# Replacements in a minibinder against a bacterial PTS EIIB type-4 domain-containing protein

Target sequence: MPLVQVRIDDRLIHGQVVVGWRTTLKPGRIVLCSDEVATSDWQRTIYMSAVPEDLIASVLTIKETIETILSSGDDKERILLLVDSPKSIVRLVEAGVNIPEVNVGGMHFRPGKNQIAPFIFVDEDDINNFRKLYDKGIKLDGRDVPTRQSVDIARELKFDME

Starting binder sequence: MSERLRELIRRIRELIKRIDDPFSELARQHVDDLEELLDEVEEDDDEDDEELLRLIQRPLKALLKLLSKHSDTGEFREEFEGEFEEEEQ

Folding the sequences together gives this model.
């Protein structure tokens, strides 16, 4: 199954992001990959309600996401994959999911996090997970919306100076 | 439709205040995100963008339904559902 984008957004899905990225990427299906959301009936309901009526969406655990992508299913379905953290991407990649590039779309402020872009705040765990992705040759592209100028996350974190 | 969504947001926030359990914080976060999106739609002079407003309305209606199951304000839920069903034609 082709992954047309793998996006980190700690708010997962919301209307304006869906409208903007849907018209650019034209996915057949959205997968919201989050263990917390997938195991909560009310959160599943809320996130699913933000999906346009003509777009198929699923809320899956990380394990279910791995199984869906790696199994012999409909290989032509174009998937927009949404995760809530860099750690989730590391788990997918370590399980053998092929992810050549990650869109870092939103990582909001919390105490202990430092800003590296207007829409990206990170702590040490985030940086360590981004480094793991970088060391595997995965491109880390910071863009909240399709029209924004890209931010090279690895460059902001100085991974290329080692 | 923007004004009706603002009223729905206000009423959902009132319902959230009556709930003393972990759902209230997550529900508040979702309402905050949706209100921010509504603010952005209104600032863009394109307040009548029906697609964006529907993407705000649907989660708000889902929140109302879920919060009504967690509280004894079922009358409140029915009132708002009726009002917004006319706009979904």
């Amino acid at each position: 199954m082709p992954l047309v984008q793998v996006r980190i957004d700690d708010r997962l899905i919301h209307g304006q992001v869906v409208v903007g990225w849907r018209t650019t990427l034209k996915p057949g299906r959205i997968v919201l990959c989050s263990d917390e959301v997938a195991t909560s009936d009310w959160q599943r309901t809320i996130y699913m309600s933000a999906v346009p009526e003509d777009l198929i969406a699923s809320v899956l655990t990380i394990k279910e996401t791995i199984e869906t992508i790696l199994s012999s299913g409909d290989d032509k379905e174009r998937i927009l994959l949404l995760v809530d953290s860099p750690k989730s991407i590391v788990r997918l990649v370590e399980a053998g999911v092929n992810i050549p590039e990650v869109n870092v779309g939103g990582m909001h402020f919390r105490p202990g996090k430092n800003q590296i872009a207007p829409f990206i705040f990170v702590d040490e765990d985030d940086i360590n997970n981004f480094r793991k992705l970088y060391d595997k040759g995965i491109k880390l592209d910071g863009r909240d919306v399709p029209t924004r100028q890209s931010v090279d996350i690895a460059r902001e974190l100085k991974f290329d100076m080692e | 439709m923007s004004e009706r969504l603002r009223e729905l947001i206000r009423r959902i926030r009132e319902l959230i205040k009556r709930i003393d359990d972990p759902f209230s914080e997550l529900a508040r976060q979702h309402v905050d995100d949706l209100e921010e999106l509504l603010d952005e739609v209104e600032e863009d002079d394109d307040e009548d963008d029906e697609e964006l407003l529907r993407l705000i309305q649907r989660p708000l209606k889902a929140l109302l339904k879920l919060l009504s199951k967690h509280s004894d304000t079922g009358e409140f839920r029915e009132e708002f559902e009726g009002e917004f069903e006319e706009e979904e034609q």

All structures and binding effects described here were inferred by computation, not observed experimentally.

## 1. Leu26Phe and Leu63Arg

Binder Leu26 rested against target Trp42, and binder Leu63 against target Ile46. The predicted effect of these replacements on binding, judged against the starting design, was a large reduction. No reliable complex emerged, but arginine may have been ill suited to a nonpolar contact.

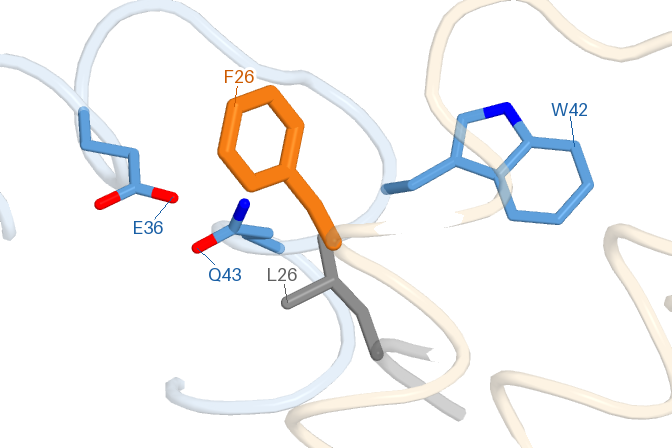
Leu26Phe near target Glu36, Trp42 and Gln43, with the old side chain gray, the new one orange and target residues blue. Dashes in these pictures mark polar contacts in a single prediction; the text goes by what most predictions agree on, which may be fewer bonds.

## 2. His30Asn and Ala62Leu

His30 contacted target Trp42, Ile46 and Tyr47, while Ala62 grazed target Thr45, Ile46 and Ser49. Together, the replacements were predicted to disfavor binding. The mutant could not be placed with confidence; lost ring packing or crowding by leucine might have contributed.

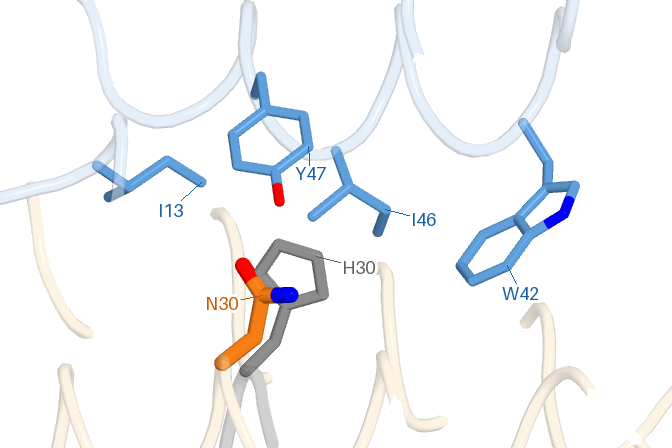
His30Asn beside target Ile13, Trp42, Ile46 and Tyr47.

## 3. Phe23Leu and Leu63Lys

Phe23 lay against target Trp42, and Leu63 against target Ile46. This mutant was likely a much poorer binder than the running best. Its binding geometry was unresolved, although, like mutant 1, it put a charge at position 63, where hydrophobic surroundings would probably resist one.

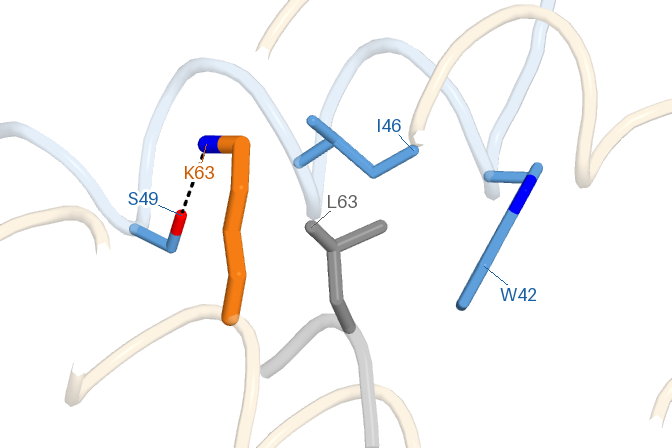
Leu63Lys near target Trp42, Ile46 and Ser49.

## 4. Phe23Met and Leu55Tyr

Phe23, on binder helix 2, touched target Trp42; Leu55, on helix 3, touched target Gly15 and Pro52. With both replacements, predicted binding went up, and the mutant became the running best.

Met23 kept the Trp42 contact, while Tyr55 met target Val18, Ala50 and Pro52 and hydrogen-bonded to the Ala50 backbone. The binder shifted, bringing Pro22 onto target Trp42 and Leu26 onto target Ile46 and Tyr47, but drawing Leu52 from target Val19 and Pro59 from target Ala50. Tyrosine plausibly helped by combining a broad ring with a hydrogen-bond donor, though its contribution was not isolated.

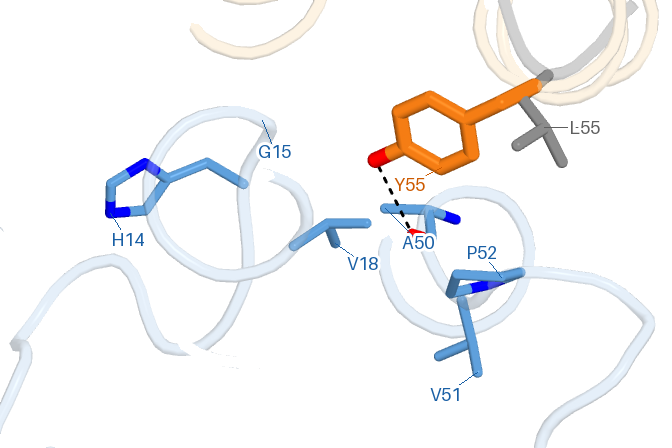
Leu55Tyr among target Gly15, Val18, Ala50 and Pro52, with the old binder superimposed on the new pose.

## 5. Gln29Trp and Arg58Asp

Gln29 brushed target Arg11, whereas Arg58 hydrogen-bonded to the target's Val51 backbone and formed a salt bridge with its Glu53. For this mutant, predicted affinity fell relative to the running best. Trp29 reached target Arg11 and His14, but Asp58 made no lasting contact. The short, acidic aspartate probably could not replace arginine's bonds and may have repelled Glu53.

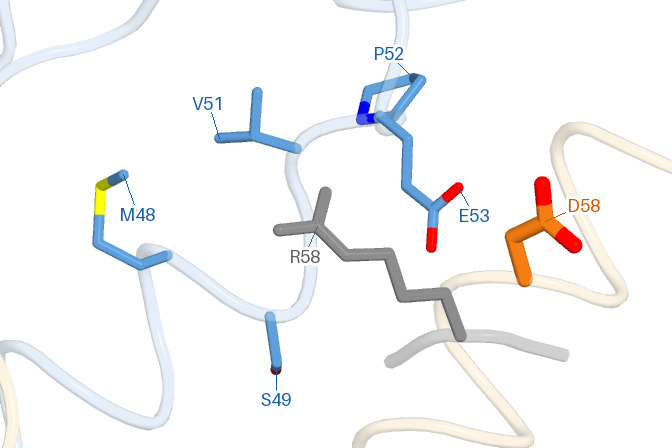
Arg58Asp near target Ser49, Val51 and Glu53.

## 6. Asp33Arg and Tyr55His

Asp33 touched target His14, and Tyr55 engaged target Val18, Ala50 and Pro52. The computed effect on binding, compared with the running best, was a steep reduction. No dependable arrangement was found. Histidine may have fallen short of the Ala50 backbone, or Arg33 may have repelled target Arg11.

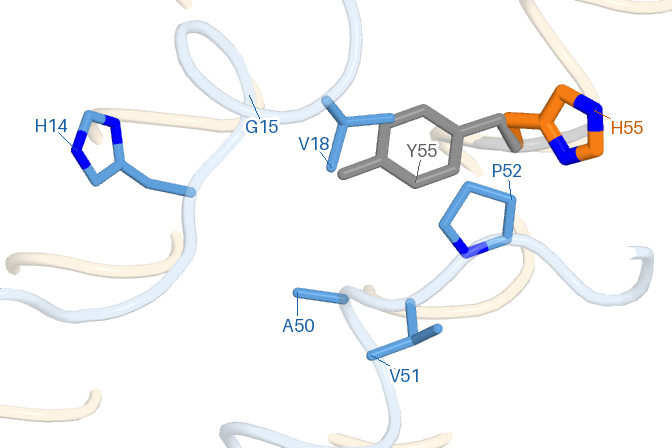
Tyr55His, overlaid on the earlier pose, among target His14, Val18, Ala50 and Pro52.

## 7. Asp33Leu and Tyr55Gln

Asp33 adjoined target His14, while Tyr55 supplied packing and the hydrogen bond to target Ala50. In the model, these replacements strongly disfavored binding. Leu33 contacted target Arg11 and His14, but Gln55 only skimmed target Gly15 and Val19, suggesting that a flexible amide could not stand in for tyrosine's ring and hydroxyl.

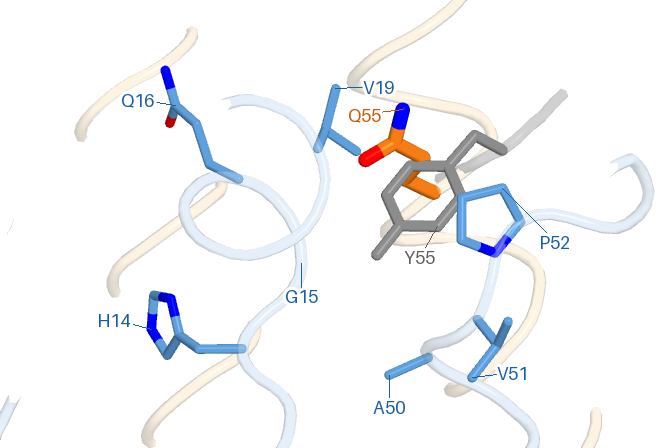
Tyr55Gln near target Gly15, Val19, Ala50 and Pro52.

## 8. Leu37Val and Leu63Ile

Leu37 met target Val19, and Leu63 met target Ile46. The result was likely a poorer binder than the running best. Val37 scarcely reached target Gly15, Ile63 had no persistent partner, and Arg58 lost its salt bridge to target Glu53. Both new residues were hydrophobic, so reach and branching probably made the difference.

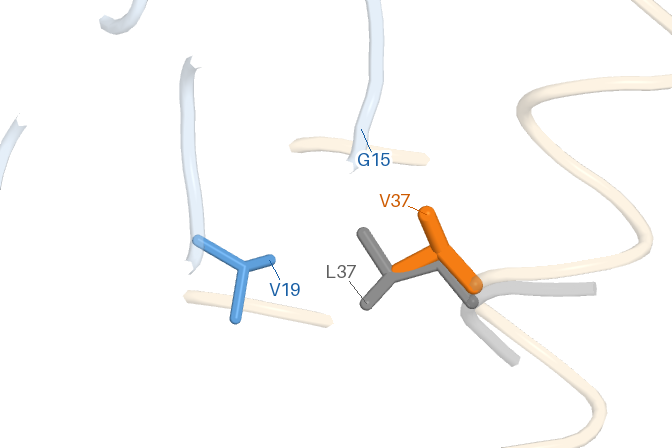
Leu37Val beside target Gly15 and Val19.

## 9. Tyr55Leu and Leu63Phe

Tyr55 sat against target Val18, Ala50 and Pro52, and Leu63 against target Ile46. When both were replaced, predicted binding went down sharply. Phe63 still touched Ile46, but Leu55 retained only Val18. The binder moved, undoing the Pro22 and Leu26 contacts gained in mutant 4, which suggested that tyrosine had helped hold that orientation.

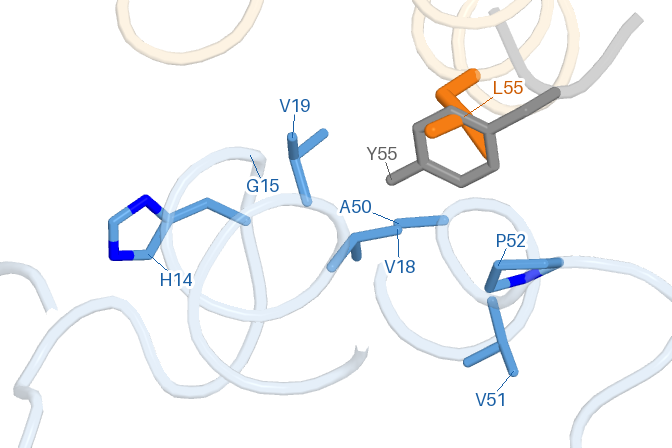
Tyr55Leu among target Gly15, Val18, Ala50 and Pro52.

## 10. Ala27Val and Leu52Ile

Ala27, on helix 2, and Leu52, on helix 3, made only glancing contact with target Ile46 and Val19, respectively. Computed affinity rose, and both replacements were carried forward. Val27 and Ile52 now packed against those partners, and Arg58 gained a hydrogen bond to the backbone of target Ser49. Either replacement may have filled a small hydrophobic gap.

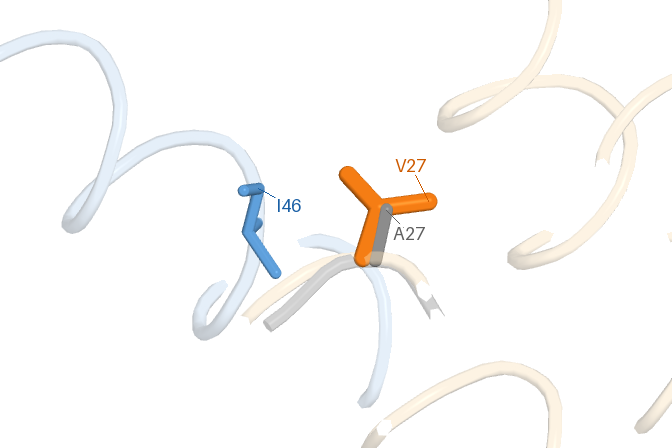
Ala27Val beside target Ile46.

## 11. Leu26Thr and Arg58Tyr

Leu26 contacted target Trp42, Gln43, Ile46 and Tyr47; Arg58 bonded to the target's Ser49 and Val51 backbones and paired with its Glu53. The predicted effect on binding was a large reduction from the running best. Placement was uncertain, but threonine presumably offered too little nonpolar surface, and tyrosine lacked arginine's charge and multiple donors.

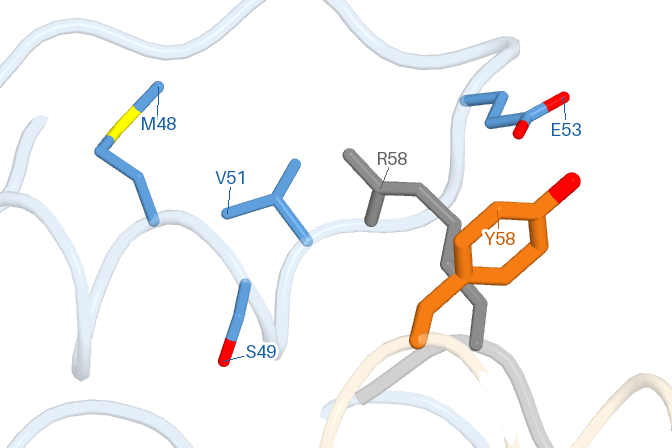
Arg58Tyr, overlaid on the earlier pose, near target Ser49, Val51 and Glu53.

## 12. Ile19Val and Leu66Phe

Binder Ile19, in a loop, had no consistent target contact, while Leu66, on helix 3, touched target Ile46. These replacements were predicted to favor binding, and both entered the running best.

Binder Val19 stayed off the interface, whereas Phe66 spread across target Trp42, Thr45 and Ile46. The larger ring plausibly outweighed the loss of Leu63's packing against target Ile46 and Arg58's bond to target Ser49, although an indirect effect of the loop replacement remained possible.

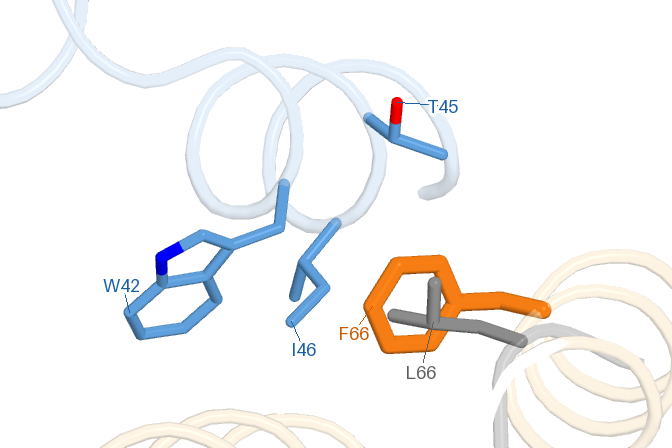
Leu66Phe beside target Trp42, Thr45 and Ile46.

## 13. Ala62Gly and Leu63Val

Both original residues lightly touched target Ser49, and Leu63 also grazed target Ile46. The mutant was likely a far poorer binder than the running best. No credible complex was obtained, and such marginal contacts did not explain the loss. Glycine and valine, both weaker helix formers, may have destabilized helix 3.

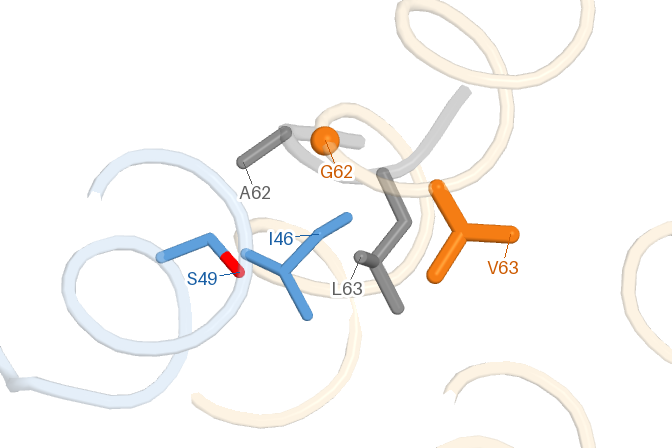
Ala62Gly and Leu63Val near target Ile46 and Ser49.

## 14. Leu37Gln and Tyr55Val

Leu37 covered target Gly15 and Val19; Tyr55 touched target Gly15 and Val18 and hydrogen-bonded to Ala50. Modelled affinity fell relative to the running best. Gln37 turned to target Arg11, and Val55 met target His14, Gly15 and Val18 without the hydrogen bond. The binder shifted, gaining some contacts but losing the same Pro22 and Leu26 packing as mutant 9, again consistent with tyrosine acting as an anchor.

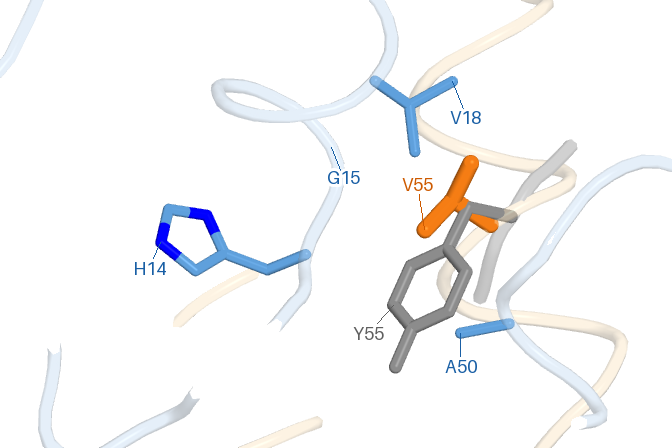
Tyr55Val among target His14, Gly15, Val18 and Ala50, with the old binder superimposed on the new pose.

## 15. His30Gln and Pro59Val

His30 leaned on target Ile46 and Tyr47, and Pro59 on target Ser49. With these replacements, predicted binding stayed roughly unchanged, and neither was kept. Gln30 instead touched target His14 and hydrogen-bonded to the Ile13 backbone, while Val59 added target Ala50. The new interactions may have offset the lost histidine packing.

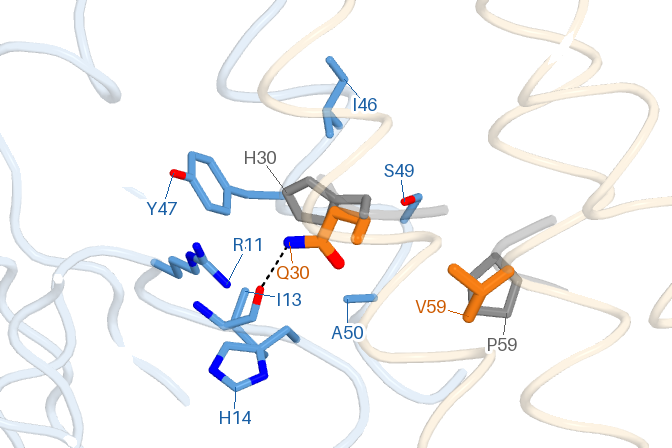
His30Gln and Pro59Val near target Ile13, His14, Ile46, Tyr47, Ser49 and Ala50.

## 16. Pro59Val and Lys65Arg

Pro59 contacted target Ser49, and Lys65 had no stable target partner. Expected affinity stayed about level, leaving the running best in place. Val59 again touched target Ser49 and Ala50, while Arg65 remained unengaged, suggesting that valine was tolerated but added little.

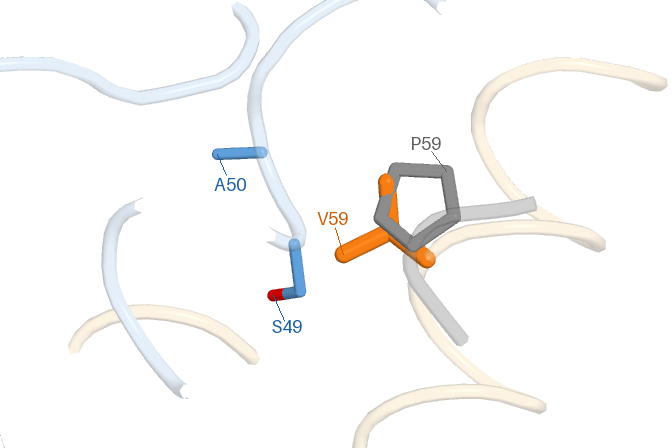
Pro59Val beside target Ser49 and Ala50.

## Final design and target preferences

Best binder sequence: MSERLRELIRRIRELIKRVDDPMSELVRQHVDDLEELLDEVEEDDDEDDEEILRYIQRPLKALLKFLSKHSDTGEFREEFEGEFEEEEQ

This design combined Ile19Val, Phe23Met, Ala27Val, Leu52Ile, Leu55Tyr and Leu66Phe. It had a confidently modelled interface and was predicted to bind far better than the starting design.

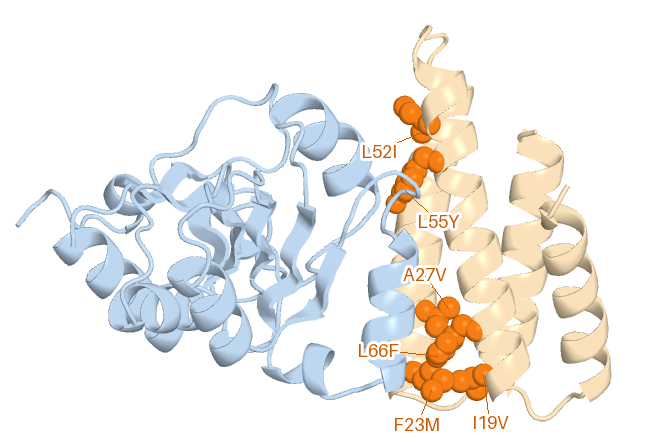
The final complex, with the target pale blue, the binder pale orange and side chains differing from the start as orange spheres.

The predictions favored largely hydrophobic coverage of two target patches. Binder Pro22, Met23, Leu26, Val27, His30 and Phe66 surrounded the patch formed by Trp42, Ile46 and Tyr47, while binder Leu37 and Ile52 covered target Val19. They also favored side chains able to reach the target backbone: Tyr55 to Ala50, Arg58 to Val51 beside acidic Glu53, and Asp33 to Gly15. Valine at 59 appeared tolerable, as did glutamine at 30 alongside it.

Because replacements came in pairs, individual effects remained inferences. Within that limit, the predictions argued against removing Tyr55 or Arg58, altering Leu26 or Leu37, or disturbing Ala62 and Leu63, which appeared sensitive despite their slight contact with the target.